Reshaping a nanobody against a cupin domain

The nanobody studied here covers a mixed surface on a cupin type-2 domain-containing protein from Actinomycetes: a patch rich in phenylalanines, a group of acidic side chains and an exposed strand near the C-terminus. All structures and binding effects here are model predictions, and experiments might show something different.

Target sequence: MAGHDPLTLASTLAPFDFQTLAPFNDSAFCFFYGDKLPASDWELHPDTDELLLILRGKVTVEILTDTDSHRIPLTAGQFVIVPKGHWHRHLDVDHVVELFYTPGTTIESTAEDPRTA

Starting nanobody: QVQLVESGGGSVQAGGSLRLSCVASGDISKIRALGWFRQAPGKEREGVAALNIVIRRTYYADSVKGRFTVSLDNAKNTVYLQMNSLKPEDTALYYCAAGNNIRWFLLGGNFYNYWGQGTQVTVSA

Here is the predicted structure of the unmutated complex.
């Protein structure tokens, strides 16, 4: 058993190079460092909720419902749960270190609005 | 250098199944992602399915969700694409790709460093 220090490990990472941090149930906690990104592509996890926890920096997580868009700004110490089946993306990534937990599969889309694809 | 060799393509009627294989060889210790792309005549190449090897996360285009499954056999250095419930619009040349400098957008082909020569899949009505 050991403590984990993703902030120290992040100092050695290339931007957006996802890393496994520790196993957790049938999946793992992972993390990345992101320097600058105005917008990611869209993701959807059909079977699982997703934890996004910000350890450093800032980002806005956009989560779509059937009819609306919710933009949730996050800074260090804050997190959001992305409900399964909801398209989401990262906006305005600014030197973020993010821990994430996302078991299961991921669907991606490059569409401007993935709900109409 | 990394070499990728696809196999398993062929002709099948709509509703059928095929399994594509891609054997990776060479300096594969630095590969972080494996992906399947396809290109139909007159269309741009598009990402179909991918695997981030480091975090073991799979990715699919919405158009193949629930029908295609990507998997990796580490012992054989082989990535597979199981294609079920095939449709005529799945007709394309299918490419295996590998990346050693990955970003989280795995269905975008710009970050893949190594490409196979492709295997043809033809789905008749």
């Amino acid at each position: 058993m050991a403590g984990h220090d993703p902030l120290t490990l992040a100092s050695t990472l290339a931007p957006f190079d996802f890393q496994t941090l520790a196993p957790f149930n049938d999946s793992a906690f992972c993390f990345f460092y992101g320097d600058k990104l105005p917008a990611s592509d869209w993701e959807l996890h059909p079977d699982t909720d997703e934890l996004l926890l910000i350890l450093r920096g800032k980002v806005t997580v956009e989560i779509l419902t059937d009819t609306d868009s919710h933009r949730i700004p996050l800074t260090a110490g804050q997190f959001v749960i992305v409900p399964k089946g909801h398209w989401h993306r990262h906006l305005d990534v600014d030197h973020v270190v993010e821990l994430f937990y996302t078991p299961g599969t991921t669907i991606e889309s490059t569409a401007e609005d993935p709900r109409t694809a | 250098q990394v070499q990728l060799v696809e196999s398993g393509g062929g002709s099948v009627q709509a509703g059928g199944s095929l399994r594509l294989s891609c054997v990776a060889s060479g300096d594969i210790s630095k590969i972080r992602a494996l992906g399947w792309f396809r290109q139909a005549p007159g269309k741009e190449r598009e990402g179909v399915a991918a695997l981030n090897i480091v975090i073991r996360r799979t990715y699919y285009a919405d158009s193949v969700k629930g029908r295609f499954t990507v998997s990796l056999d580490n012992a054989k250095n082989t990535v597979y694409l199981q294609m079920n419930s095939l449709k005529p619009e799945d007709t394309a040349l299918y490419y295996c790709a590998a990346g050693n400098n990955i970003r989280w957008f795995l269905l975008g082909g710009n970050f893949y460093n190594y490409w196979g020569q492709g295997t043809q899949v033809t789905v008749s009505a």

Numbering is sequential along each chain, not by an antibody scheme. At the start, the binder's CDR2 and neighboring framework pair with the target's T106 to E108 strand, while CDR3 reaches the aromatic patch. Each step makes substitutions in the reference, the best design so far.

The first step is L107→N in CDR3, where the leucine lies against target E108 and hydrogen-bonds to it through the backbone. The variant is predicted to perform on par with the reference, which stays. The binder sits differently, with the asparagine only grazing target A39, so the leucine seems dispensable.

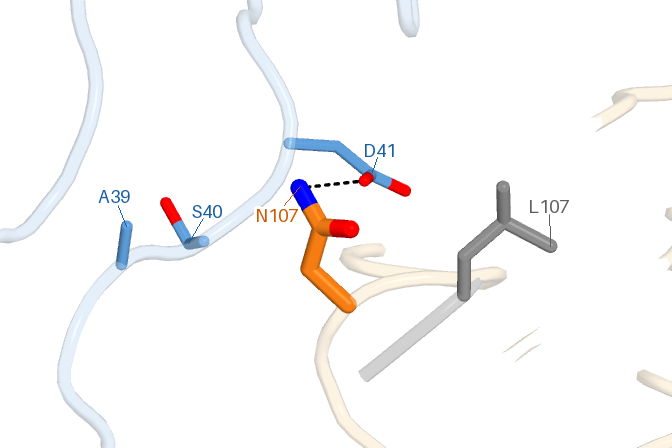
L107→N near target A39, S40 and D41, with the old binder laid onto the new pose, the old side chain gray, the new one orange and target residues blue. Each close-up shows one of several predicted models, with close polar atoms joined by dashes; the text goes by what most predictions agree on, which may be fewer bonds.

Next is Y59→E in CDR2, whose tyrosine rests on target T106 and E108. This variant probably binds worse, by prediction. No reliable pose emerges, but trading a ring for a negative charge beside target E108 plausibly costs packing and adds repulsion.

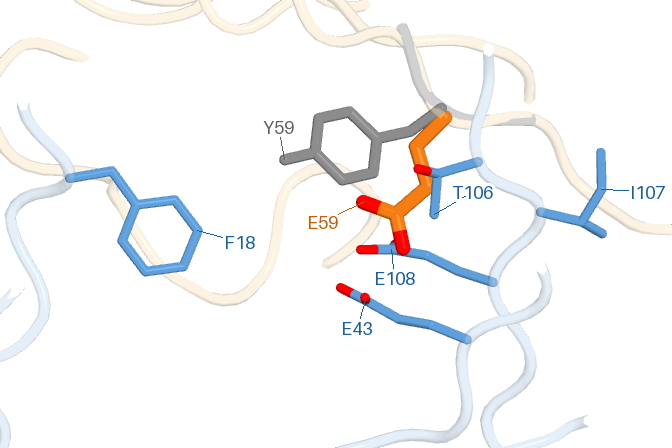
Y59→E laid onto the earlier pose, near target T106, I107 and E108.

W104→N replaces a CDR3 tryptophan nestled among target F16, F18, F32, L37, S40 and H90. The predicted result is a regression from the reference. The binder cannot be placed with confidence, and a small polar side chain likely leaves this largely hydrophobic pocket unfilled.

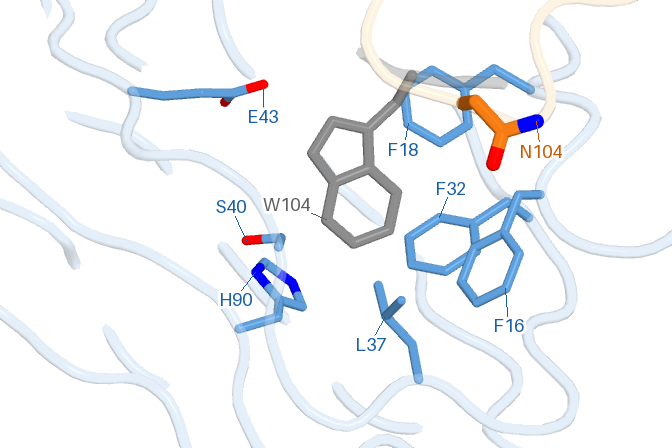
W104→N laid onto the earlier pose, among target F16, F18, F32, L37 and H90.

G108→R adds a side chain at a CDR3 position with no lasting target contact. Once it is made, the binder is expected to grip more tightly. The arginine forms a salt bridge with target D41, which likely explains the gain, and this design becomes the reference.

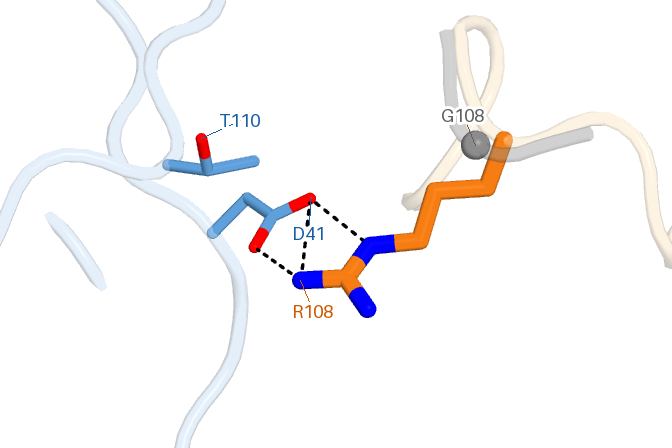
G108→R with target D41 and T110.

The next step combines I55→G, R103→A and L107→E. Binder I55 touches target F18, and L107 meets target E108. Binder R103 pairs with the backbone of target F16, lies against F32 and F100, and forms salt bridges with E43 and E50. The variant shows greatly reduced predicted binding. It has no dependable pose. Lost packing, lost salt bridges and an acid beside target E108 could each contribute.

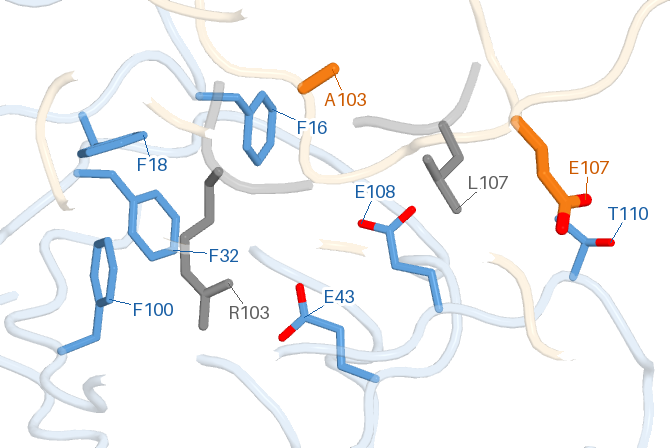
R103→A and L107→E laid onto the earlier pose, near target F16, F32, E43, F100 and E108.

T58→K, R103→Y and W104→Y come together. Binder T58 hydrogen-bonds to target T105 and the T106 backbone, while R103 and W104 occupy the acidic group and aromatic pocket. The variant is predicted to perform worse than the reference. K58 keeps only the backbone bond, Y103 merely brushes target F16, and Y104 retains just target F32 and H90. The missing salt bridges are a plausible cause, though not an isolated one.

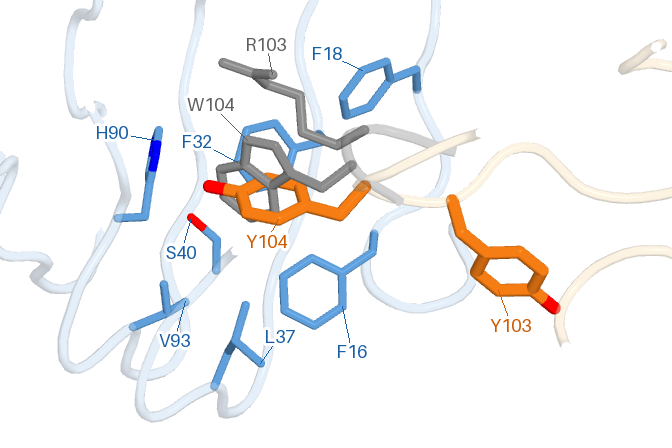
W104→Y and R103→Y among target F16, F18, F32, L37 and H90.

Y59→Q and R103→L replace the ring on the target's strand and the arginine bridging target E43 and E50. This variant is expected to bind far worse. No trustworthy pose is found. Leucine cannot pair with acids, and glutamine offers less flat packing surface, but their shares cannot be separated.

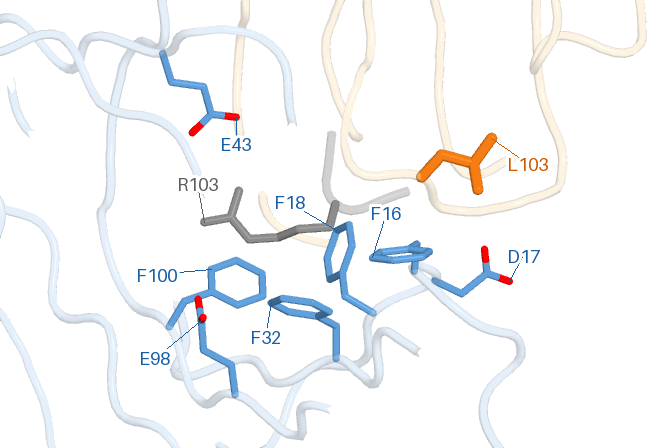
R103→L laid onto the earlier pose, near target F16, F32, E43, E98 and F100.

Another step makes R57→P, N101→F and L107→F. Binder R57 forms salt bridges with target E43 and E50 and hydrogen bonds with H45 and T106. Binder N101 touches target F18 and bonds to its backbone, and L107 lies on target E108. The prediction is a regression. P57 hardly reaches target T106, F101 moves to target F16, and F107 stays on E108 without the backbone bond. Losing these polar contacts probably outweighs the added rings.

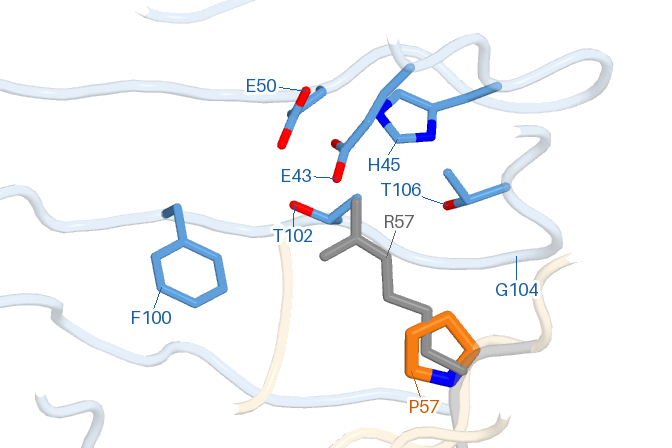
R57→P near target E43, H45, E50 and T106.

N101→F is then tried alone, replacing the asparagine that holds target F18. With it, the binder is expected to grip more loosely. The phenylalanine settles against target F16 and D17, and although binder R32 gains a salt bridge with D17, binder R103 loses its bonds to target F16, E43 and E50. The ring seems to displace its CDR3 neighbor.

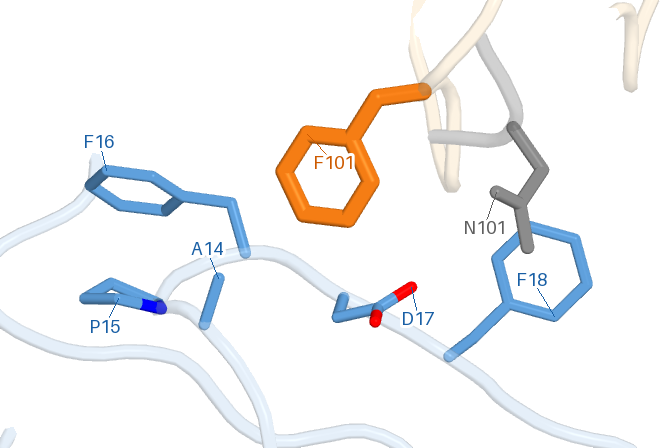
N101→F with the old binder laid onto the new pose, near target F16, D17 and F18.

N101→V and W104→K alter the same asparagine at target F18 and the tryptophan in the pocket. The variant shows reduced predicted binding. V101 only skims target D17. K104 reaches target F16, F18 and F32 and forms a salt bridge with E43, but gives up L37, S40 and H90. Binder R103 also loses contacts, so the new charge apparently does not compensate.

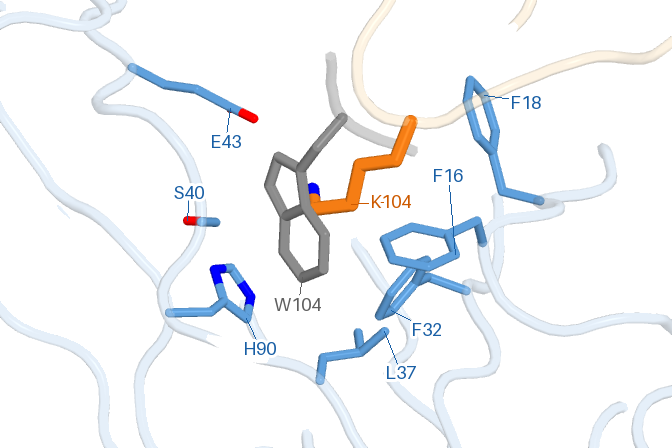
W104→K among target F16, F18, F32, L37, E43 and H90.

F105→D replaces a CDR3 ring lying against target L37, S40 and D41. The variant is predicted to perform worse than the reference. The aspartate leaves that patch and scarcely touches target E108, probably because it cannot cover the leucine and is repelled by D41.

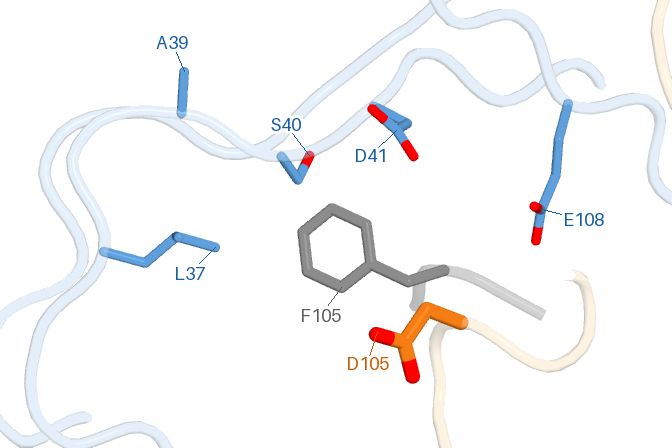
F105→D near target L37, S40, D41 and E108.

R57→K shortens the CDR2 side chain that engages target E43, E50, H45 and T106, keeping its charge. This variant is expected to bind far better, and it becomes the reference. The lysine gives up the salt bridges, lies against target T102, and hydrogen-bonds to T106 and the backbone of T102 and G104. Its compact amino group may suit this loop better, leaving the acids to binder R103.

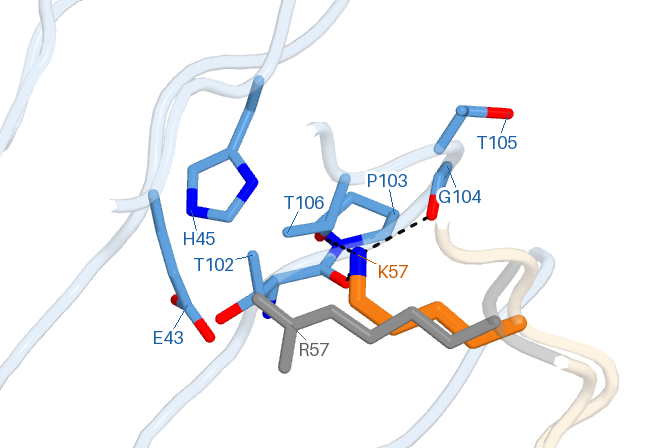
R57→K near target E43, H45, T102, G104 and T106.

R32→K, V54→P and L106→T span all three CDRs. Binder R32 has no persistent contact, V54 grazes target T20, and L106 grazes target E108. The prediction is an improvement, so all three carry forward. K32 and P54 contact no more than their predecessors, but the binder's new T106 hydrogen-bonds to target E108, and binder I55 regains target C30. The hydrogen bond is a plausible contributor, though no substitution is tested alone.

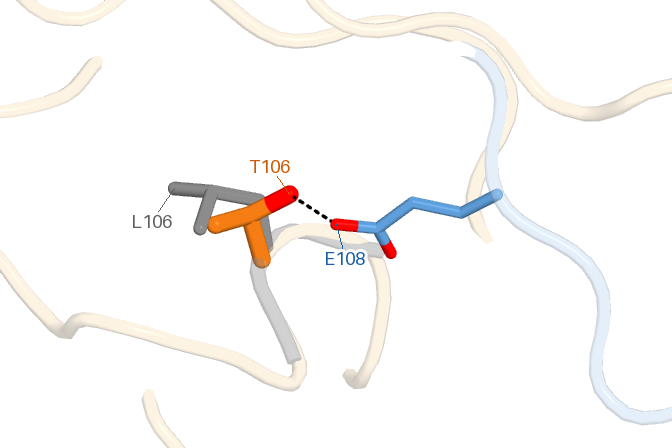
L106→T beside target E108.

N101→D and F105→E replace the asparagine paired with target F18 and the ring on target L37, S40 and D41. Once they are made, the binder is expected to grip far more loosely. D101 makes no stable contact, and E105 touches only target D41. Added negative charge likely suits this acidic surface poorly.

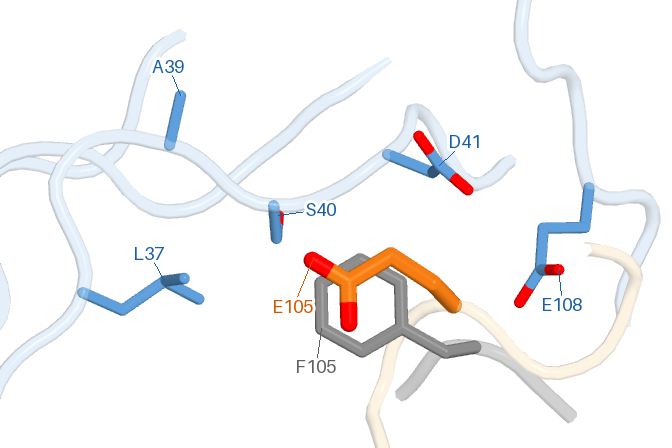
F105→E near target L37, S40, D41 and E108.

W104→F and L107→I change the tryptophan in the pocket, which also reaches target V93, and the leucine on target E108. The variant shows improved predicted binding and becomes the reference. F104 keeps all the pocket contacts except V93, while binder I107 and T106 both gain backbone hydrogen bonds to target E108. The loop may settle more snugly, but neither substitution can claim the credit alone.

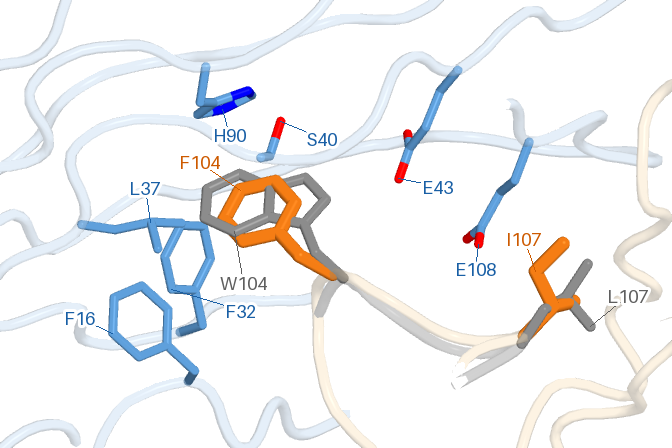
W104→F and L107→I with target F16, F32, L37, H90 and E108.

This design is the overall best, carrying R32→K, V54→P, R57→K, W104→F, L106→T, L107→I and G108→R. It is predicted to bind far better than the start, with a confidently modelled interface.

Final nanobody: QVQLVESGGGSVQAGGSLRLSCVASGDISKIKALGWFRQAPGKEREGVAALNIPIRKTYYADSVKGRFTVSLDNAKNTVYLQMNSLKPEDTALYYCAAGNNIRFFTIRGNFYNYWGQGTQVTVSA

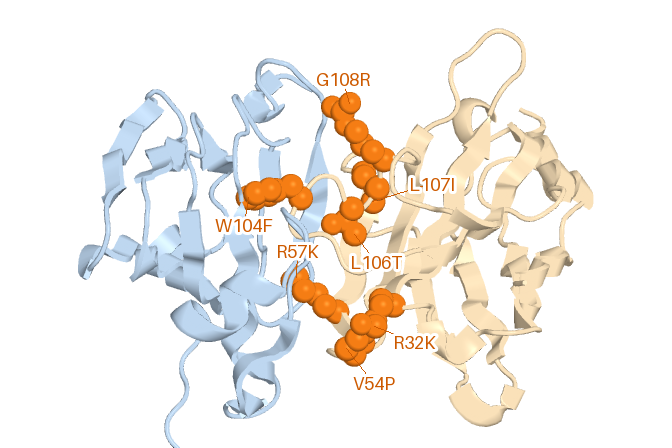
The whole final complex, with the target pale blue, the binder pale orange and side chains that differ from the start as orange spheres.

The predictions favor a binder with hydrophobic rings at positions 104 and 105, one in the pocket of target F16, F32 and H90 and the other over target L37. They favor positive charge in specific places: arginine at 103 for target E43, E50 and E98, arginine at 108 for target D41, and lysine at 57 for the target's T102 to G104 loop.

Along the target's strand, the preferred design keeps backbone pairing through binder T58 and Y60, a tyrosine at 59, and threonine and isoleucine at 106 and 107 against target E108. Binder N101 and I55 hold target F18. The predictions disfavor acids at binder positions 59 and 105, a small polar residue at 104 and a bulky ring at 101. Every variant that replaces R103 also fares worse, although always alongside other substitutions.